# Designing a minibinder for the nitrite reductase small subunit

How does a small protein hold on to a surface that is part oily, part charged and part bare backbone? This site on the nitrite reductase (NAD(P)H) small subunit, made mostly of strands and loops, poses that problem. Its nonpolar side chains favor burial, while its polar groups need new partners wherever they lose water.

Target sequence: MSSAVLEESPVSSATENTWLEVCKMDDLVLNSGVCALVNDESVALFTQKVAGELKVFALSGFDPVGKANVISRGLLGSKGDTLFVASPLYKQRYCLETGKCLDDESLSLKSFTSKLENDSVFIKLA

Starting binder, 65 residues: GLRLIPPIPAVPLEFADEEIERRIEEEARRLGYRPWLVWYNEDEGVYYVYLFSEREDRWYVAVAQ

Predicted starting complex, target first:
């Protein structure tokens, strides 16, 4: 029996700087949010057509005011050129691209870079 | 009345006037829903409300007139 340790690739550290698959495109709901659990974080994925192209926005699912993982249930809307999700509990509006709250500059949701590729949804964890 | 609709694209939304919001929320509760907030779309001149049905364990969007 070999005493050599099976090579422990640095794969785990590399995933912090690479795309992580979180679901399939078929799991997404157009004009709505879905909840994904990614490395112990609740992530809300919102899907919209923007300029004729399907786009996914990824935000923390944790509502910092309500202290609950409910952001994926929020209502999507716009104000000017800004797309937002409104918290279902306290109605703060969070920018889908940046996570910044339109109603209170002290509040924000962590935002994740996301992409659609090969029928899958990917995000980069910060 | 309230008319349930499917999820729609993100449209312009502002907070509705408080008195109108109260009346729409009262109608939603009378119909057995838990309303979240009444939104106003000034481009269309209509109100939207997010409704949760505890009985069905699901949410709906409704247009109020």
């Amino acid at each position: 029996m070999s005493s050599a340790v099976l090579e422990e690739s640095p794969v785990s550290s590399a995933t912090e700087n690479t795309w992580l698959e979180v679901c399939k495109m078929d799991d997404l709901v157009l004009n709505s949010g879905v909840c994904a659990l990614v490395n112990d974080e609740s992530v809300a994925l919102f899907t919209q057509k923007v300029a004729g192209e399907l786009k996914v926005f990824a935000l923390s699912g944790f509502d910092p005011v309500g202290k609950a993982n409910v952001i994926s249930r929020g209502l999507l809307g716009s104000k000017g050129d800004t797309l937002f999700v409104a918290s279902p509990l306290y109605k703060q509006r969070y920018c889908l691209e940046t996570g910044k709250c339109l109603d209170d500059e002290s509040l924000s949701l962590k935002s994740f870079t996301s992409k659609l590729e090969n029928d899958s949804v990917f995000i980069k964890l910060a | 009345g309230l008319r349930l609709i499917p999820p729609i694209p993100a449209v312009p939304l502002e907070f509705a006037d408080e008195e109108i919001e109260r009346r729409i929320e009262e109608e939603a509760r009378r119909l057995g829903y838990r309303p979240w907030l009444v939104w106003y779309n000034e481009d269309e001149g209509v109100y939207y409300v997010y409704l949760f049905s505890e009985r069905e364990d699901r949410w709906y969007v409704a247009v109020a007139q």

All structures here are modelled, and all binding effects are predicted from them rather than measured. Each step mutates the incumbent, the best design so far, and is judged against it.

## Step 1: A10E and A64I

Keep, cut, or indifferent: what is your call on A10E with A64I?

Result: Cut; predicted binding is far worse. The binder's loop residue Ala10 rests against target Leu76 and Gly77, its backbone hydrogen-bonded to Gln48. Binder Ala64, in the third strand, has no steady contact. The variant cannot be placed reliably. Glutamate may crowd a tight spot, but neither mutation is tested alone.

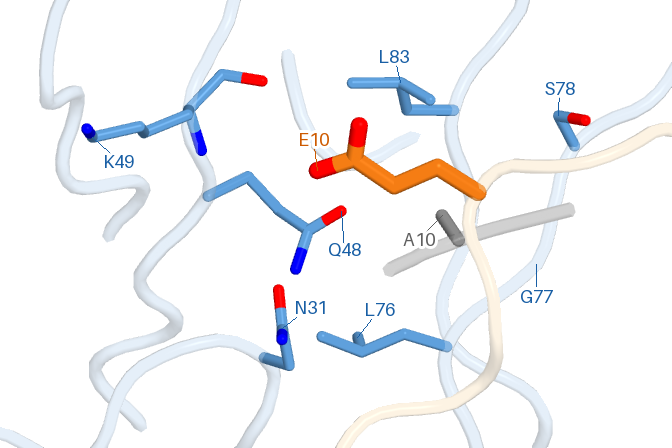
A10E laid onto the earlier pose near target Gln48, Leu76 and Gly77, with the old side chain gray, the new one orange and target residues blue. Each close-up shows one of several predicted models, with close polar atoms joined by dashes; a bond that most other predictions lack is treated as absent in the text.

## Step 2: I8P

True or false: compared with the incumbent, I8P changes binding very little.

Result: False; predicted binding improves, and I8P is carried forward. In the binder's loop, Ile8 only grazes target Asn31, whereas Pro8 sits against target Leu75. Nearby, binder Pro7 and Ala10 gain backbone hydrogen bonds to target Asn31 and Ser78, respectively. Proline restricts backbone rotation, so it may hold the loop in a shape suited to these bonds.

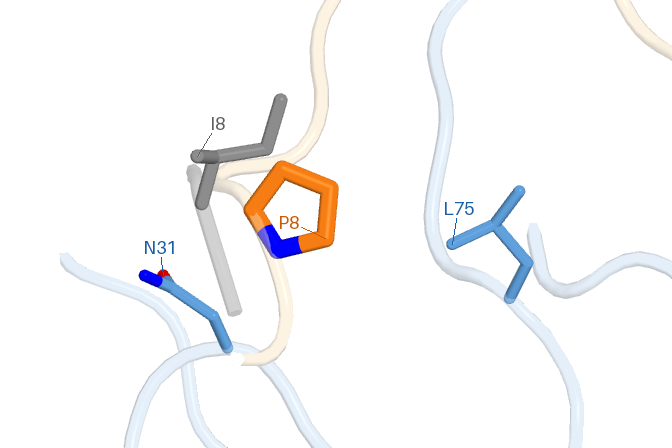
I8P beside target Asn31 and Leu75.

## Step 3: Y50N

True or false: Y50N would cost the binder some of its binding.

Result: False; predicted binding is retained, and the incumbent stays. Tyr50, in the binder's second strand, lies against target Arg73, Leu75 and Pro88 and hydrogen-bonds to the Arg73 backbone. Asparagine hardly reaches this patch. Binder Leu37 gains contact with target Leu89, while binder Trp36 loses its hydrogen bond to target Pro88. The tyrosine appears dispensable despite its contacts.

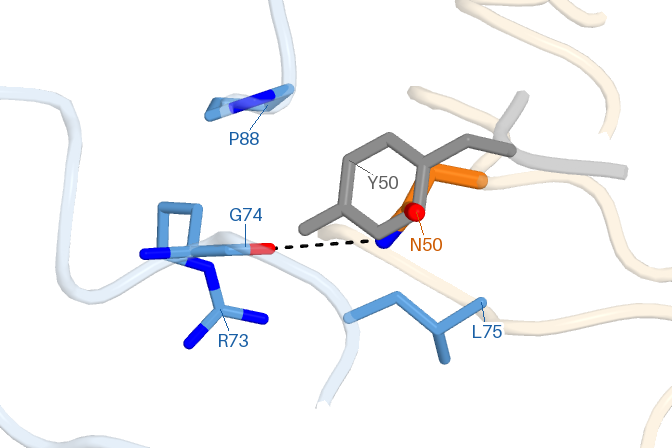
Y50N beside target Arg73, Leu75 and Pro88.

## Step 4: L13M

Is the L13M variant worse at binding than the incumbent?

Result: Yes, it is predicted to be worse, so leucine stays. The binder's loop residue Leu13 nestles against target Leu75, Gly77 and Phe84, with backbone hydrogen bonds to Ser78 and Arg93. The variant has no dependable pose. Methionine is also nonpolar, but its longer, flexible chain may fit less well than a branched one.

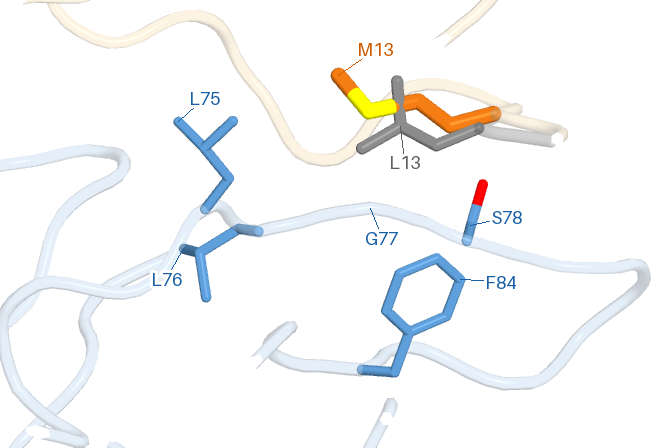
L13M beside target Leu75, Gly77, Ser78 and Phe84.

## Step 5: Y48I

What is your call on Y48I: keep, cut, or indifferent?

Result: Cut; computed binding worsens greatly. Tyr48, in the binder's second strand, only brushes target Leu75, yet with isoleucine the binder's placement becomes uncertain. The contacts do not explain this loss; the ring may support the binder's own fold.

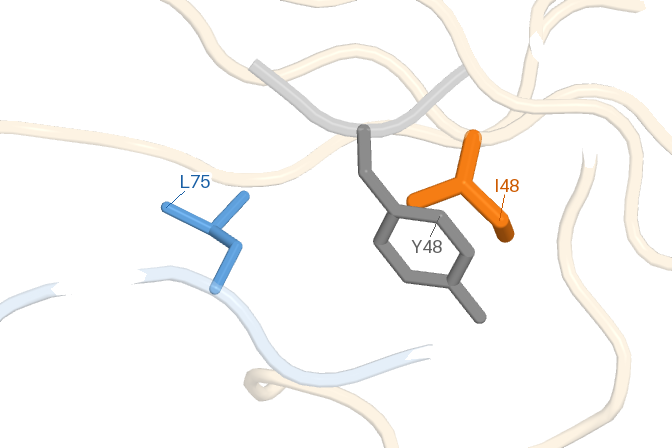
Y48I beside target Leu75.

## Step 6: W36M and Y50L

True or false: together, W36M and Y50L make little difference to binding.

Result: False; predicted binding improves greatly, and both mutations are carried forward. Trp36, in the binder's first strand, touches target Pro88 and Leu89 and hydrogen-bonds to their backbones. Binder Tyr50 spans target Arg73, Leu75 and Pro88. Met36 and Leu50 give up the aromatic residues' hydrogen bonds, and both settle against target Pro88.

Smaller nonpolar side chains may fit around that proline ring more easily, without burying polar groups. Neither mutation can take the credit alone.

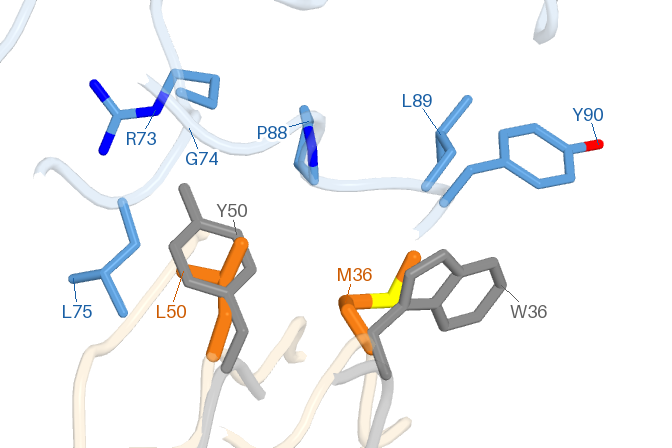
W36M and Y50L beside target Arg73, Leu75, Pro88 and Leu89.

## Step 7: P12R and E14Q

True or false: P12R with E14Q would cost the binder some binding.

Result: True; the predicted loss is large, and both are dropped. In the binder's loop, Pro12 skims target Ser78 and Glu14 forms a salt bridge with target Arg93. No reliable complex emerges for the variant. Losing proline's rigidity, glutamate's charge or both could be responsible.

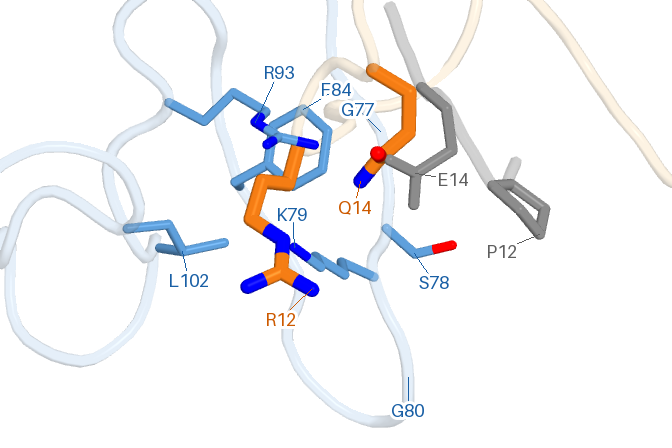
P12R and E14Q laid onto the earlier pose near target Ser78, Lys79 and Arg93.

## Step 8: P12Y

Does the P12Y variant bind worse than the incumbent?

Result: Yes, far worse by prediction, so proline stays. Binder Pro12 has only a glancing contact with target Ser78, yet tyrosine leaves the pose unresolved. Changing this position is damaging even with binder Glu14 intact, which suggests that proline's job is to shape the loop.

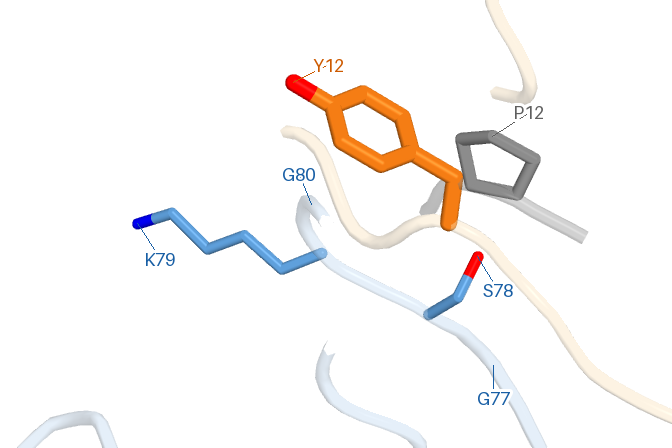
P12Y laid onto the earlier pose near target Gly77, Ser78 and Lys79.

## Step 9: V11Y

Keep, cut, or indifferent: where does V11Y belong?

Result: Cut; modelled binding falls sharply. The binder's loop residue Val11 hydrogen-bonds through its backbone to target Ser78, including to that residue's own backbone. The tyrosine variant cannot be positioned with confidence. A bulky ring may prevent the close approach that backbone pairing requires.

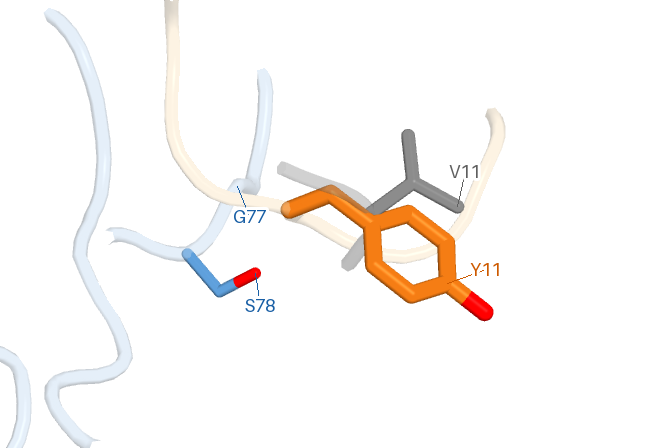
V11Y laid onto the earlier pose near target Gly77 and Ser78.

## Step 10: A10G

True or false: A10G leaves binding close to the incumbent's.

Result: False; predicted binding deteriorates severely, so alanine stays. Binder Ala10 fits against target Leu76 and Gly77 and bonds through its backbone to Gln48, while the glycine variant has no trustworthy pose. Removing the methyl group probably both sacrifices packing and loosens the loop.

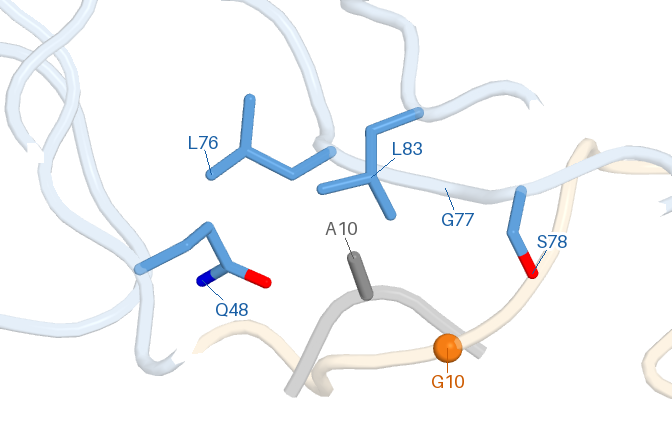
A10G laid onto the earlier pose near target Gln48, Leu76 and Gly77.

## Step 11: W39M

True or false: W39M would weaken the binder's hold on the target.

Result: False; the predicted gain is large, and W39M joins the incumbent. Trp39, in the binder's first strand, contacts target Leu75, Ala86, Lys91 and Arg93. Met39 instead meets the nonpolar target residues Leu75 and Phe84.

Its neighbors adjust. Binder Leu37 gains target Leu75 and Ala86 while leaving Tyr90, and binder Phe15 reaches target Asp103. Binder Pro8 and Leu13 lose their packing with target Leu75 and Phe84, respectively. Replacing a broad, rigid ring with a flexible chain may let the surfaces settle together better.

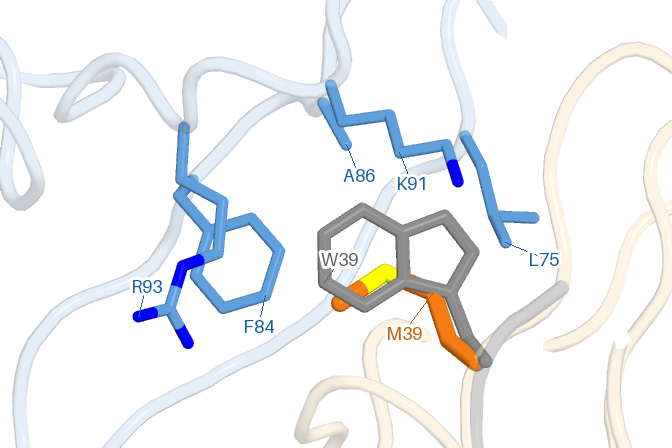
W39M beside target Leu75, Phe84, Ala86, Lys91 and Arg93.

## Step 12: V11S

Is the V11S variant a poorer binder than the incumbent?

Result: No, it is predicted to be equivalent, and valine stays. Binder Ser11 preserves valine's backbone hydrogen bonds to target Ser78, suggesting that the main chain does the work here. Binder Glu14 gains salt bridges to target Lys79 and Arg93. These may be offset as binder Ala10 loses its bond to target Ser78 and binder Leu37 leaves target Lys91.

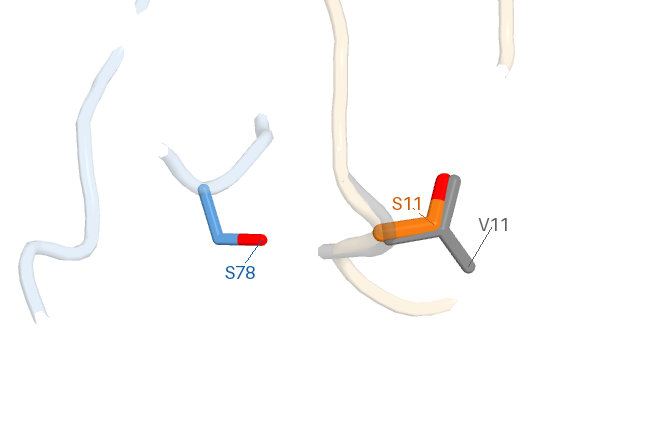
V11S beside target Ser78.

## Step 13: L13V

Make a call on L13V: keep, cut, or indifferent?

Result: Indifferent; computed binding is flat, and leucine stays. Binder Val13 keeps the backbone pairing with target Ser78 but touches target Phe84 in place of Leu75 and Gly77. Binder Phe15 and Leu37 lose contact with target Asp103 and Lys91, respectively. Set beside L13M, tested on an earlier incumbent, this suggests a preference for branched nonpolar side chains.

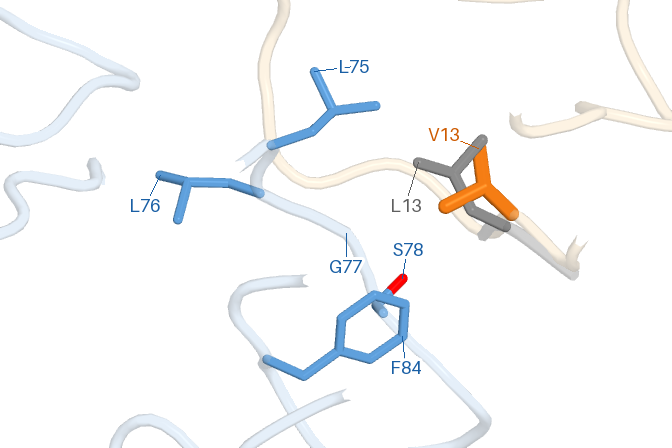
L13V beside target Leu75, Gly77, Ser78 and Phe84.

## Step 14: V11T

True or false: V11T has very little effect on binding.

Result: True, according to the prediction, so the incumbent stands. Threonine resembles valine in shape and keeps the backbone bonds to target Ser78. Binder Phe15 trades target Asp103 for Gln92, and binder Met39 gains target Ala86. Binder Ala10 and Leu37 lose the same contacts as with V11S. At position 11, size seems to matter more than polarity.

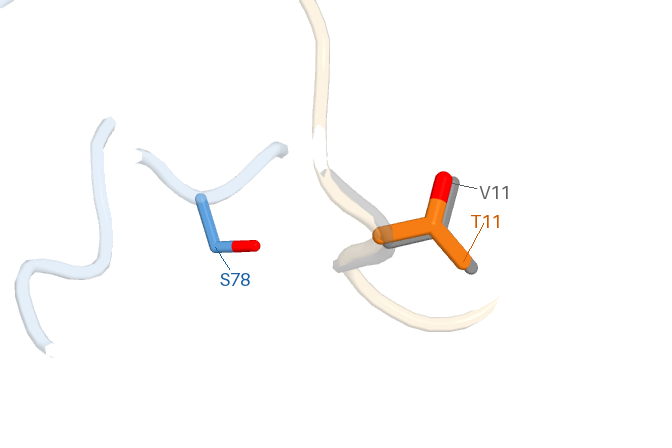
V11T beside target Ser78.

## Step 15: P7L

True or false: the binder would give up some binding with P7L.

Result: False; predicted binding holds level, and proline stays. The binder's loop residue Pro7 leans on target Asn31 and Ser32. Leucine loses that packing but keeps the backbone hydrogen bond to Asn31, while binder Met39 shifts from target Leu75 to Arg93. This proline's ring appears inessential.

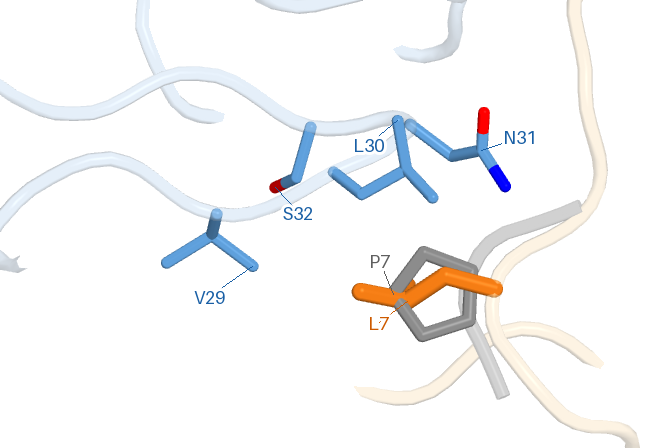
P7L beside target Asn31 and Ser32.

## Step 16: P12I

Is binding worse with P12I than with the incumbent?

Result: Yes, it is predicted to be far worse, and the mutation is dropped. Binder Ile12 makes a backbone hydrogen bond to target Ser78, which Pro12 scarcely touches, so the contacts do not explain the loss. Every variant lacking this proline fares badly, pointing to a role in setting the loop's shape.

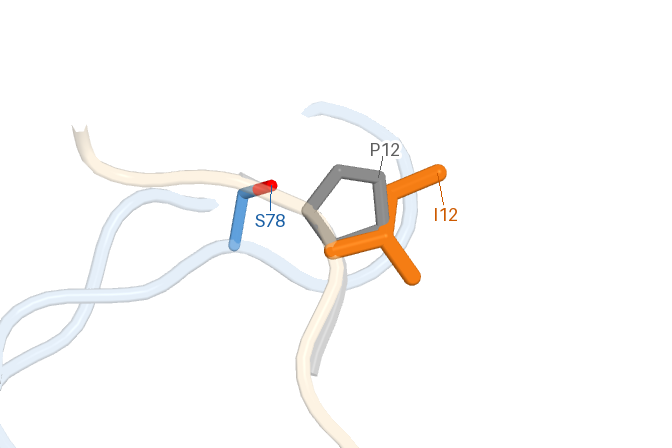
P12I beside target Ser78.

## The resulting design

The best design carries I8P, W36M, W39M and Y50L, and is predicted to bind far better than the start, with a confidently modelled interface.

Final sequence: GLRLIPPPPAVPLEFADEEIERRIEEEARRLGYRPMLVMYNEDEGVYYVLLFSEREDRWYVAVAQ

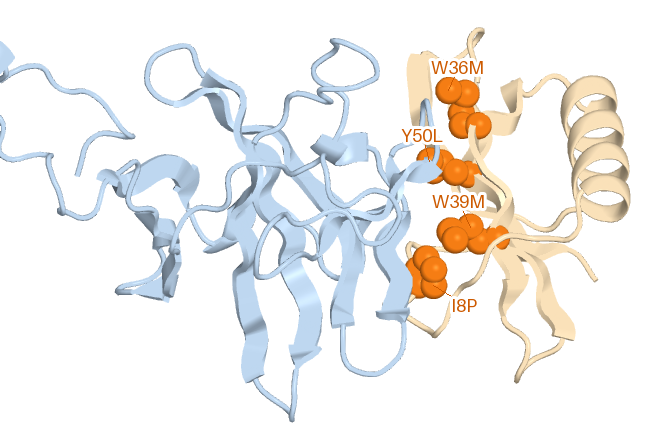
The whole final complex, with the target pale blue, the binder pale orange and side chains that differ from the start as orange spheres.

## What this target wants from a binder

The predictions favor a well-shaped loop whose backbone bonds to target Asn31, Gln48 and Ser78. In the binder, that means proline at positions 8 and 12, alanine at 10, a compact residue such as valine, serine or threonine at 11, and leucine or valine at 13. Position 7 accepts proline or leucine.

On the binder's strands, they favor medium-sized nonpolar side chains: Met36 and Leu50 against target Pro88, and Leu37 and Met39 over target Leu75, Phe84 and Ala86. The modelled interface also includes binder residues left untested. Phe15 meets target Lys91, Arg93 and Asp103, Glu21 forms a salt bridge with target Lys91, Trp59 covers target Arg73 and Pro88, and Val61 touches target Leu75.

In the binder, the predictions argue against glycine and possibly glutamate at 10, a bulky ring at 11, methionine at 13 and tryptophan at 39. They also favor leaving Pro12 and Tyr48 in place, however little those residues touch the target.